Designing a small binder for a response regulator transcription factor

Our target is a response regulator transcription factor from Rikenellaceae, and the sequence we have may be only one domain of it. Response regulators are bacterial proteins that typically help a cell adjust its gene activity to signals.

Target: MKRTLVLIIEPARVVAAGVESLLLRSGECEVVATYRSVAEFEASGERHAQVDVVVASVSQLRAVEGCEQLKDLPVVALQTALVDPESLRGSVATISIYSTAEEILRVLREAHDAPVQHNYAESHDLSERERDVLVLVAKGYTNKEIATELFISPHTVISHRKNIVHKTGIRSVAGLTVYAVLNKLIDSEIL

Against it we set a minibinder of 65 residues.

Starting binder: GAEEQARAGRQFLRAALNEARKEMARRGITSPREQRKVLREVTALALSSIRRMLERGEPVADLLN

Modelled complex:
């Protein structure tokens, strides 16, 4: 069985060590590196050839979203206390210091191996820019045309499209067309 | 050629409409008025995508990827 490659970002050293120990004993995961923060990761200059899942403290979730090397990876939130659900935005699942080893392993396995399901529901938490990009893709615009229309670079468009696929599970133009219509992202005028 | 592009366009439109019907059923959208509105809007967007591919000289079949 292929081991899940995990990157840990957790400021509390005891918590990070505990997660590392649980994952190591399982034989199902390998911790490729542990950092106290995204800032420490970025300052290290280290590159990790393969990371399947990021386990990040709730306090670091926004920094992970802003990190080019990590933003496209599934993120499992690690909470040490009850938090407002808004604080968990951007994660695909949550574990806590109260989770059993089996619950943690199941969540990480599912985050790594779960097939992306088409979800046409509005609750995907797409950013305003991601919604703008999605609408233009549904209208048949190219990355260059989208970049021009939104006054952003084509590289930025590609990043937004990757995030849309990650968040919605929808890659096809047909699926994005349906998503846009059913989530009322399209004005009701004639095209 | 032109026939190949037309076939790809019909394929893409059919796929989009089928996805729309499946999702409306899943959401319990049963009102004929609502269903027609959804299908009309999906059709309009699908045709816009096909038109733009043709205008750029790109294979319409790429919409099926």
């Amino acid at each position: 069985m292929k081991r899940t490659l995990v990157l840990i970002i957790e400021p509390a050293r005891v918590v990070a060590a505990g997660v590392e120990s649980l994952l190591l004993r399982s034989g199902e995961c390998e911790v490729v590196a542990t950092y106290r923060s995204v800032a420490e990761f970025e300052a290290s200059g280290e590159r990790h050839a393969q990371v399947d899942v990021v386990v990040a403290s709730v306090s670091q979730l926004r920094a992970v979203e802003g990190c080019e090397q990590l933003k496209d990876l599934p993120v499992v939130a690690l909470q040490t206390a009850l938090v407002d659900p808004e604080s968990l935005r951007g994660s695909v699942a949550t574990i806590s210091i109260y989770s059993t080893a089996e619950e943690i392993l199941r969540v990480l396995r599912e985050a790594h191996d779960a097939p992306v399901q088409h979800n046409y529901a509005e609750s995907h938490d797409l950013s305003e820019r991601e919604r703008d990009v999605l609408v233009l893709v549904a209208k048949g615009y190219t990355n260059k045309e989208i970049a021009t229309e939104l006054f952003i670079s084509p590289h930025t468009v590609i990043s937004h499209r990757k995030n849309i696929v990650h968040k919605t599970g929808i890659r096809s133009v047909a699926g994005l067309t349906v998503y846009a219509v059913l989530n009322k992202l399209i004005d009701s005028e004639i095209l | 050629g032109a026939e190949e592009q037309a076939r790809a366009g019909r394929q893409f439109l059919r796929a989009a409409l089928n996805e729309a019907r499946k999702e409306m059923a899943r959401r319990g959208i049963t009102s004929p008025r609502e269903q027609r509105k959804v299908l009309r809007e999906v059709t309009a967007l699908a045709l816009s995508s096909i038109r733009r591919m043709l205008e750029r000289g790109e294979p319409v079949a790429d919409l099926l990827n």

How does this binder sit? Most of its contacts come from two helices, laid against a helical stretch of the target from Val173 to Leu182 and the loops nearby. On the binder's first helix, Phe12 covers the target's Val173 and Ala174, Glu19 and Ala20 rest on Val178, and Glu23 and Arg27 reach Leu182. On the second, Val38, Glu41 and Val42 cover Leu182 and Val181, while Leu45 sits among Lys139, Thr177 and Ile186. Further along, Arg52 and Arg56 both pair with the target's Glu145, opposite charges meeting. Leu63, in a third helix, touches Val173.

One caution before we begin: every structure and every outcome here is a model's computation, plausible but never tested at the bench. In each round we mutate the best design so far, which we call the baseline, and ask how the prediction moves.

Start with Ala20, in the middle of the binder's first helix. Is A20I likely to make the binder stickier toward the target?

No, it is predicted to be less sticky, so the baseline stays. Ala20 touches only the target's Val178, and Ile20 reaches Leu182 as well. Elsewhere, Arg27 loses its hydrogen bond to the backbone of Leu182. More greasy contact doesn't help here; perhaps isoleucine, bulky right beside the helix backbone, fits this spot awkwardly.

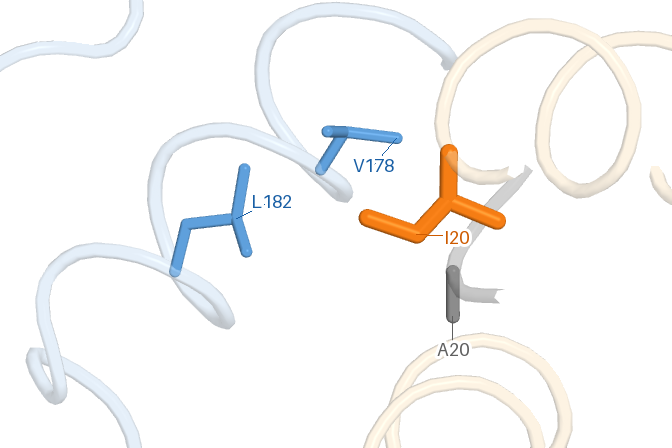
A20I on the binder, with the old side chain in gray, the new one in orange, and the target's Val178 and Leu182 in blue. Here and below, any dashes link polar atoms that lie close in one sampled model; the text counts only contacts that most of the models share.

Now four mutations at once: E19A on the first helix, and E41P, L45A and R52A on the second. True or false: this variant binds the target less tightly than the baseline does.

True, by prediction it binds less tightly, and the baseline is kept. Ala19 and Ala45 only graze surfaces that Glu19 and Leu45 covered, Ala52 has no steady contact where Arg52 paired with Glu145, and Pro41 still meets Val181. The whole binder also shifts. A likely contributor is the lost side-chain bulk and charge, but nothing here separates the four.

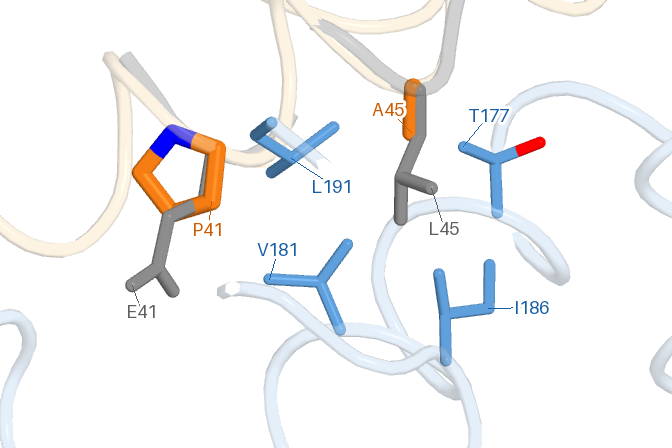
L45A and E41P beside the target's Thr177, Val181, Ile186 and Leu191, with the old binder laid onto the new pose.

What if we keep the acid at position 41 and merely shorten it? Does E41D disrupt the binder's association with the target?

No, association is predicted to be essentially unaffected, and the baseline doesn't change. Glu41 lies against the target's Val181; Asp41 does too, and also meets Leu191. Arg27 loses its touch on Tyr120. The likely reason for so little change is that the negative charge stays and the size barely differs.

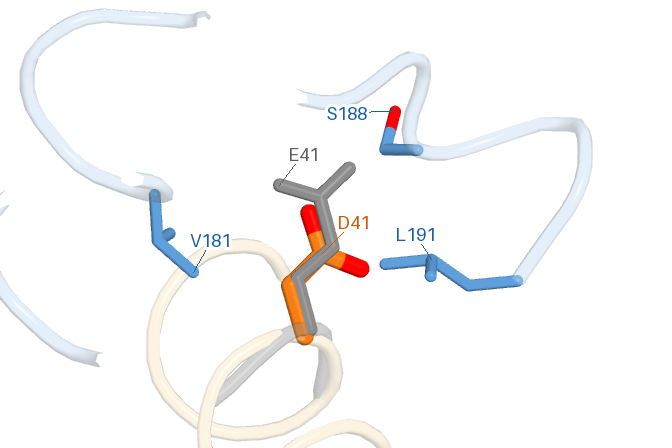
E41D on the binder's second helix, near the target's Val181, Ser188 and Leu191.

Next, two mutations on the first helix, A20Y and R27V, join two on the second, S49N and R52F. Together, are they likely to make the binder stickier?

No, likely far less sticky, so none is carried forward. Tyr20 only grazes Val178. Val27 keeps Tyr120 but loses Leu182, along with the hydrogen bond to its backbone. Asn49 bonds to the backbone of Ala138 and to Thr177, yet no longer to the backbone of Gly140. Phe52 still covers Gly140 and Tyr141, but being uncharged it can't pair with Glu145. That lost charge pairing may matter, though the round can't apportion the blame.

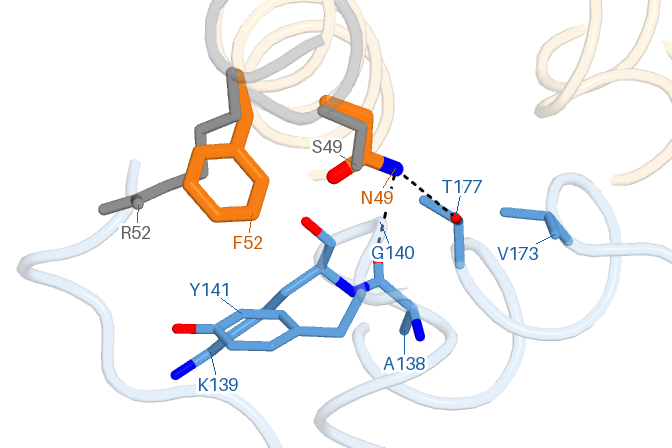
S49N and R52F near the target's Ala138, Lys139, Gly140, Tyr141, Val173 and Thr177, with the old binder laid onto the new pose.

Here is another group of four: R27E on the first helix, L45F and S48T on the second, L63D on the third. True or false: this variant binds less tightly than the baseline.

True, and by a wide margin in the prediction; the baseline stands. Before, Arg27 holds Leu182, Leu45 fills the space by Lys139, Thr177 and Ile186, Ser48 bonds to the backbone of Lys139, and Leu63 touches Val173. Afterward, the model can't settle on where the binder sits, so there are no new contacts to trust. Two of the swaps put acids where a base and a greasy residue were, which may hurt, but no single mutation can be singled out.

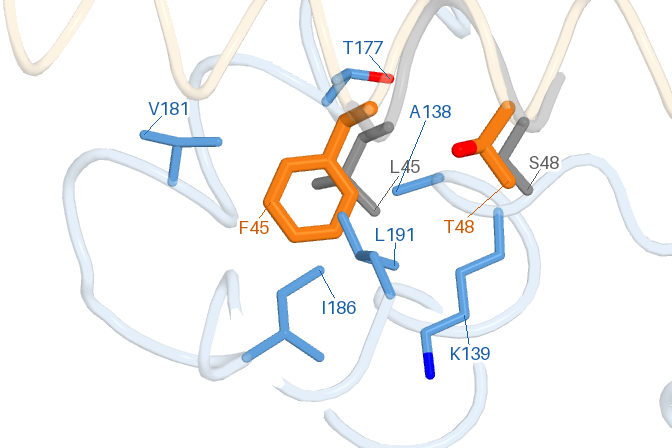
L45F and S48T, drawn with the target's Ala138, Lys139, Thr177, Val181, Ile186 and Leu191.

Suppose the changes are gentler: E23A and R27K on the first helix, V38S and R56K on the second. Do they disrupt association with the target?

No, association is predicted to hold at about the same level, and the baseline stays as it was. Ala23 trades Leu182 for Tyr120. Lys27 keeps the hydrogen bond to the backbone of Leu182, and Lys56 keeps the salt bridge with Glu145, though not Arg56's other contacts. Ser38 only skims Val181 and Leu182. Keeping positive charge at 27 and 56 probably helps the group break even.

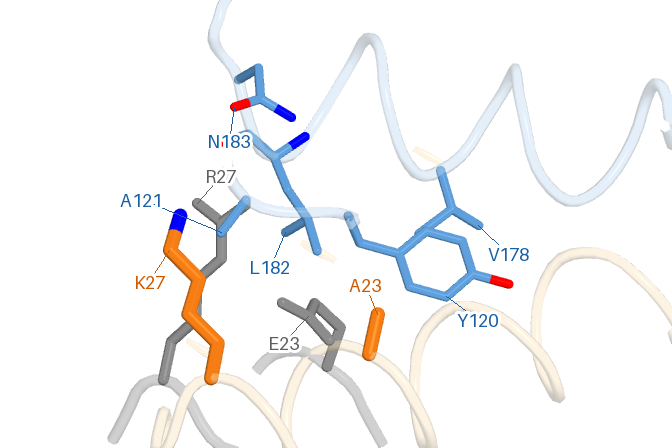
R27K and E23A near the target's Tyr120, Ala121, Val178, Leu182 and Asn183.

Now a single mutation on the second helix, R52H. Is it likely to make the binder stickier?

Yes, likely stickier, so His52 enters the baseline. Arg52 covers Gly140 and Tyr141 and forms a salt bridge with Glu145. His52 keeps Tyr141 and swaps the salt bridge for a hydrogen bond to Glu145. Ser49 now rests on Lys139, but Arg27 and Ser48 lose hydrogen bonds to the target's backbone. On paper that looks like no bargain, and the contacts don't explain the gain.

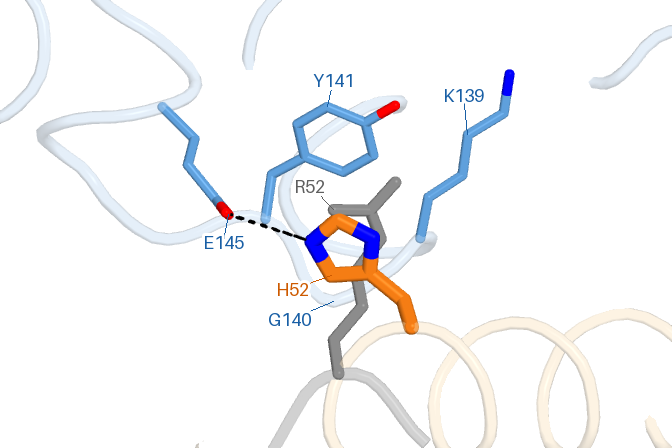
R52H, shown with the target's Lys139, Gly140, Tyr141 and Glu145.

Let's go to the far end of the first helix, where Phe12 sits. True or false: the F12L variant binds the target less tightly than the baseline does.

True, it is predicted to bind less tightly, and Phe12 remains. Phe12 covers both Val173 and Ala174; Leu12 keeps only Ala174. Arg27 regains its bond to the backbone of Leu182, while Ser49 loses its bond to the backbone of Ala138. The simplest inference is that leucine, smaller and without the aromatic ring, covers less of this greasy patch.

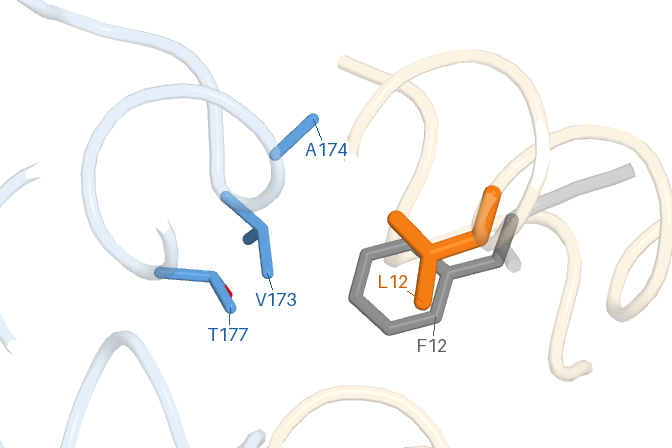
F12L on the binder's first helix, near the target's Val173, Ala174 and Thr177.

What happens if Glu19 loses its charge but keeps its size? Does E19Q disrupt the binder's association with the target?

No, association is predicted to be about the same, and Glu19 stays in the baseline. In the current baseline Glu19 only brushes Ala174, Gly175 and Val178, while Gln19 settles more firmly on Val178. Nearby, the binder's Arg26 gains a salt bridge with the target's Glu122, but its Glu23 comes close to that same acid. The charge at 19 seems to matter little, perhaps because its neighbors on the target are uncharged.

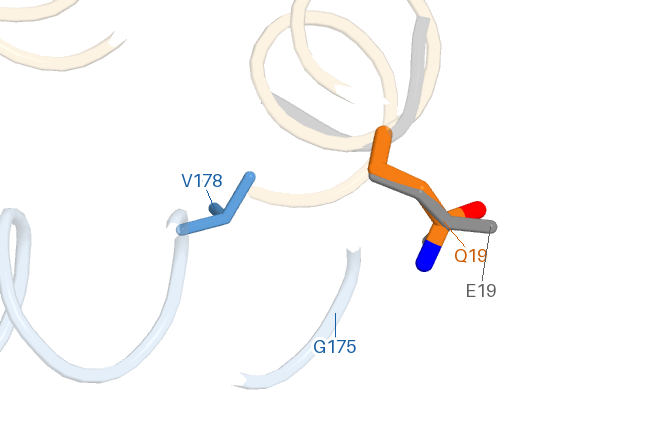
E19Q beside the target's Gly175 and Val178, with the old binder laid onto the new pose.

Four more mutations arrive together: E19N on the first helix, and E41D, V42T and L45Y on the second. Are they likely to make the binder stickier?

No, likely far less sticky, and all four are dropped. Tyr45 actually touches more of the target than Leu45 did, and bonds to the backbone of Val135. Thr42, however, merely skims Val178 and Val181, which Val42 covered well, and the binder shifts. Asn19 grazes the same residues as before, and Asp41 still meets Val181. E41D alone was about neutral on the starting design, so suspicion falls more on the others, perhaps on tyrosine's extra size at 45.

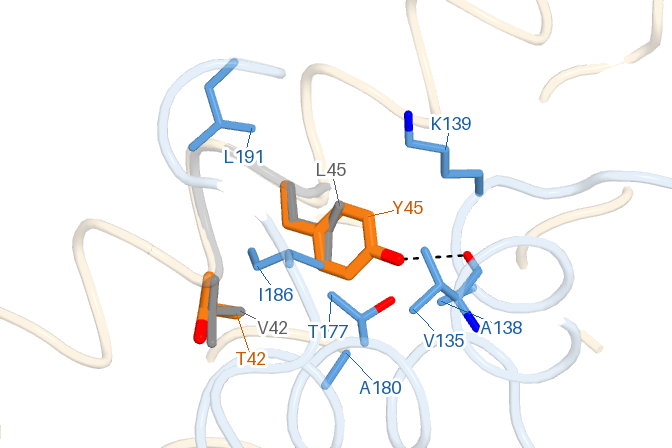
L45Y and V42T near the target's Val135, Ala138, Lys139, Thr177, Ala180, Ile186 and Leu191, with the old binder laid onto the new pose.

Next to His52 is Met53, near the target's Gly140. True or false: M53K binds less tightly than the baseline.

False; it is predicted to bind more tightly, and Lys53 joins the baseline. Met53 only brushes Gly140. Lys53 lies against it and forms a hydrogen bond to its backbone. That new polar bond, which methionine's side chain is poorly suited to make, is the likely reason. One less welcome change is that the binder's Glu58 now sits close to the target's Glu145, like charge near like.

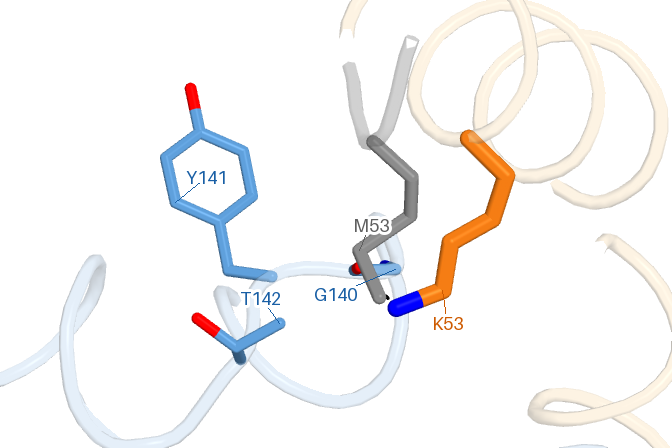
M53K, with the target's Gly140, Tyr141 and Thr142.

Now take N18D and E23V on the first helix, S49A on the second, and E58L in the loop that follows. Does this set disrupt association?

No, association is predicted to be promoted, and all four mutations enter the baseline. Glu23 touches Val178 and Leu182 but sits near the target's Glu122; Val23 keeps both contacts, adds Tyr120 and carries no charge. Leu58 likewise removes an acid from beside Glu145. Ala49 gives up a hydrogen bond to the backbone of Ala138 but stays on Lys139, and residue 18 has no steady contact either way. Relief from like charges may contribute, but the credit belongs to the set.

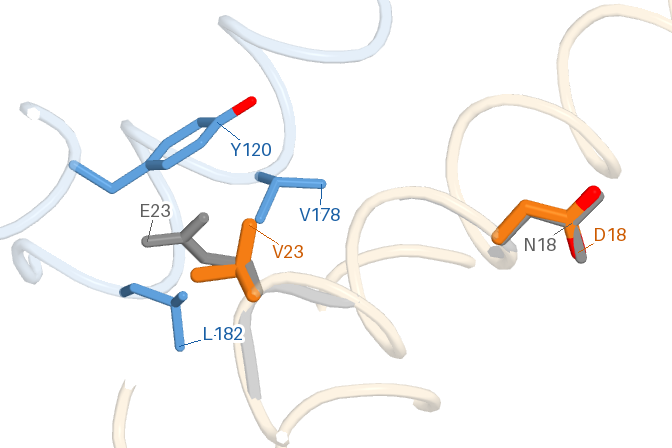
E23V and N18D near the target's Tyr120, Val178 and Leu182, with the old binder laid onto the new pose.

We return to position 20, this time with a different greasy residue. Is A20L likely to make the binder stickier?

No, likely unchanged, and Ala20 remains. Like isoleucine before it, Leu20 adds Leu182 to the contact with Val178. Unlike isoleucine, it costs nothing noticeable. Leucine's branch lies further from the backbone, which may be easier to fit, although the baseline has also changed since that earlier round.

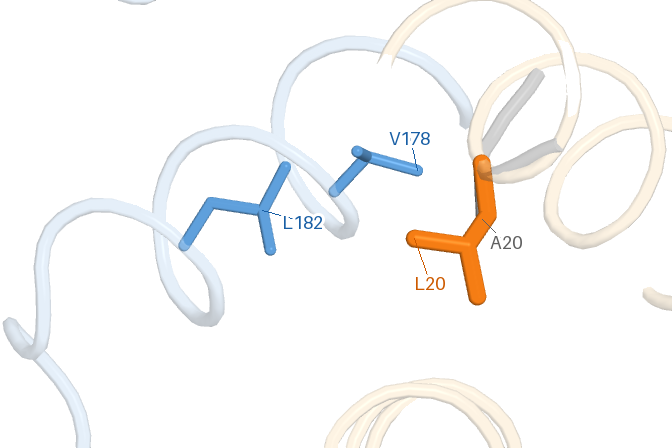
A20L on the first helix, with the target's Val178 and Leu182.

Ala46, on the second helix, just grazes the target's Thr177. True or false: filling that spot with A46L makes the variant bind less tightly than the baseline.

True, far less tightly in the prediction, so Ala46 stays. Leu46 does press on Thr177, and Ala16 regains Ala174, while Leu45 lets go of Ala138. The contact list alone wouldn't foretell so large a drop. A fair inference is that leucine is simply too big for this place between the helices.

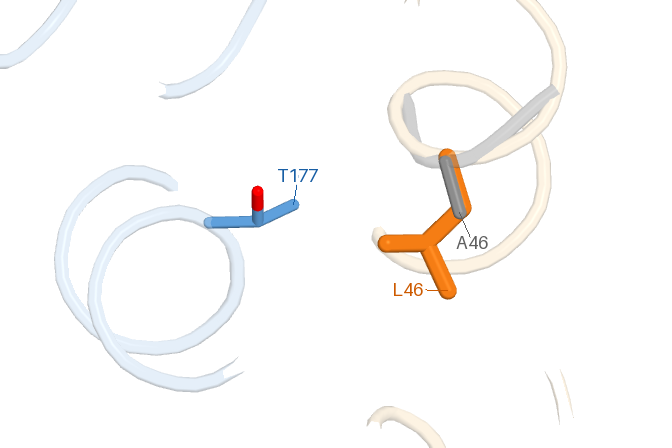
A46L beside the target's Thr177, with the old binder laid onto the new pose.

Val23 is now part of the baseline. Does a longer greasy side chain there, V23M, disrupt association?

No, association is predicted to be about unaffected, and Val23 is kept. Both residues cover Val178 and Leu182; Met23 exchanges Tyr120 for Gly175. Both are uncharged and greasy, which is probably what this patch notices.

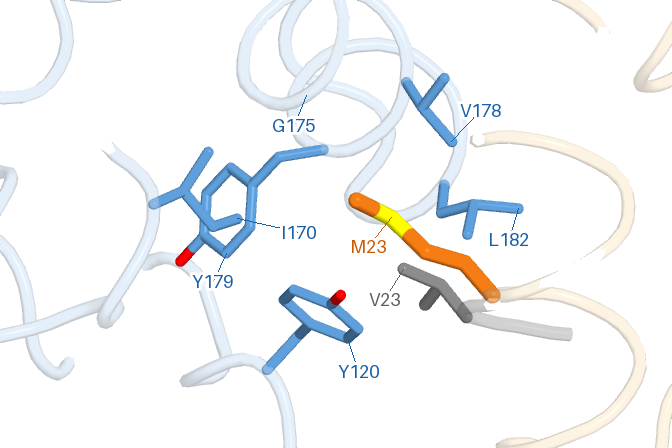
V23M, drawn with the target's Tyr120, Ile170, Gly175, Val178, Tyr179 and Leu182.

Consider E19D on the first helix with E41R, L45H and A46L on the second. Are they likely to make the binder stickier together?

No, likely far less sticky, and the baseline stands. Arg41 keeps Val181 and gains a hydrogen bond to Ser188. His45 bonds to the backbone of Asp187 but leaves Ala138 and Thr177, Asp19 slips off Val178, and the binder shifts. Leu46 presses on Thr177 just as it did alone, when the predicted loss was already large, so its size probably accounts for much of this one. The other three remain unresolved.

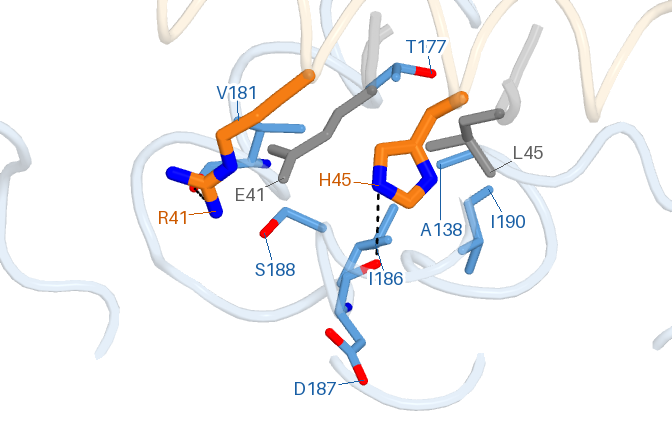
L45H and E41R near the target's Ala138, Thr177, Val181, Ile186, Asp187, Ser188 and Ile190.

Try bulk in several places: E19N and R27F on the first helix, A49W and H52I on the second. True or false: this variant binds less tightly than the baseline.

True, and the predicted drop is large; nothing is carried forward. Beforehand, Glu19 rests on Val178, Arg27 on Leu182 and Ala49 on Lys139, while His52 bonds to Glu145. Afterward, the model finds no placement it trusts, so the new contacts can't be read. Isoleucine can't replace histidine's hydrogen bond, which may be part of the story, but the four aren't separated.

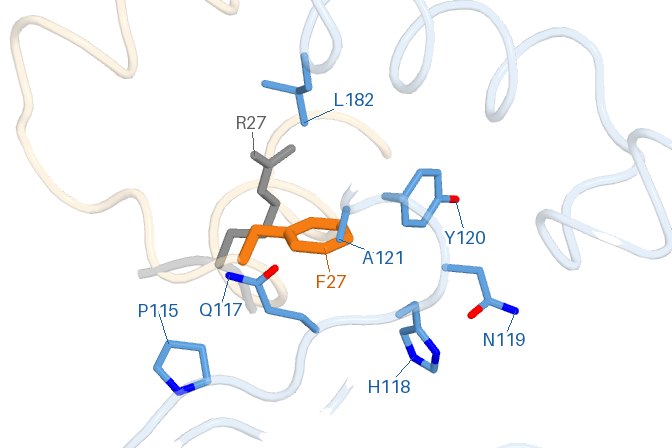
R27F near the target's Pro115, Gln117, His118, Asn119, Tyr120, Ala121 and Leu182, with the variant laid onto the earlier design's pose.

Finally, let's put the original arginine back at position 52. Does H52R disrupt association with the target?

No, association is predicted to be about the same, and His52 stays. Arg52 recovers the salt bridge with Glu145 and bonds to Tyr141, while losing Gly140. Histidine's earlier advantage doesn't show in this newer baseline, perhaps because either side chain can satisfy the acid at 145.

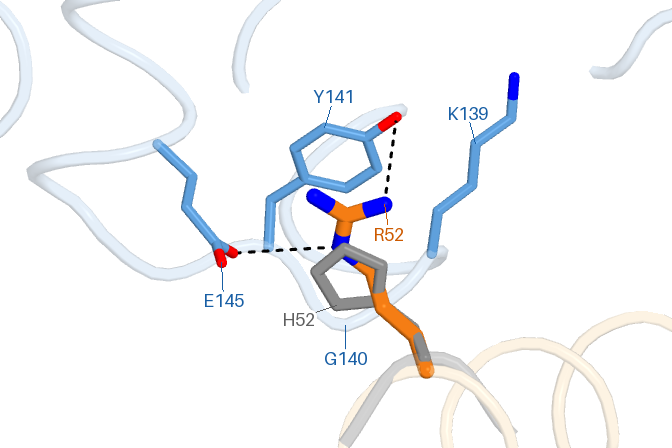
H52R, with the target's Lys139, Gly140, Tyr141 and Glu145.

So the best design carries six mutations from the start: N18D, E23V, S49A, R52H, M53K and E58L. Its predicted binding is far better than the starting binder's, and the model is confident of the interface.

Final binder: GAEEQARAGRQFLRAALDEARKVMARRGITSPREQRKVLREVTALALSAIRHKLERGLPVADLLN

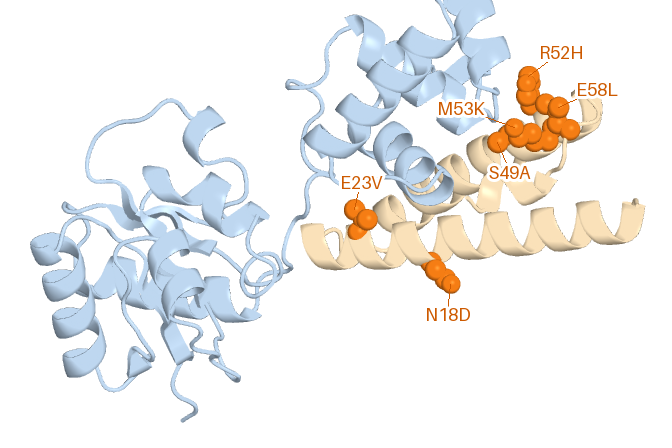
The whole final complex, with the target in pale blue, the binder in pale orange, and the side chains that differ from the start as orange spheres.

What, then, does this target want from a binder? Along its helix from Val173 to Leu182, the predictions favor greasy cover: phenylalanine at binder position 12, and valine or methionine at 23. Leucine at 45 looks worth keeping, since alanine, phenylalanine, tyrosine and histidine there appear only in losing groups, though none was tried alone. Position 20 favors alanine or leucine over isoleucine, and position 46 wants to stay alanine.

Around Gly140 and Glu145, the predictions favor polar or positive side chains: lysine at 53, histidine or arginine at 52, and arginine at 56, where lysine was tolerated within a group. Arginine at 27 also seems worth keeping, with lysine a possible stand-in. At 41, glutamate and aspartate look interchangeable.

What should we avoid? Above all, bulk at 46, and probably at 49, where alanine serves and tryptophan appears only in a failing group. Acids near the target's Glu122 and Glu145 look unhelpful too, though that evidence comes from mutations made together. And a longer contact list, as several rounds show, is no promise of a better predicted binder.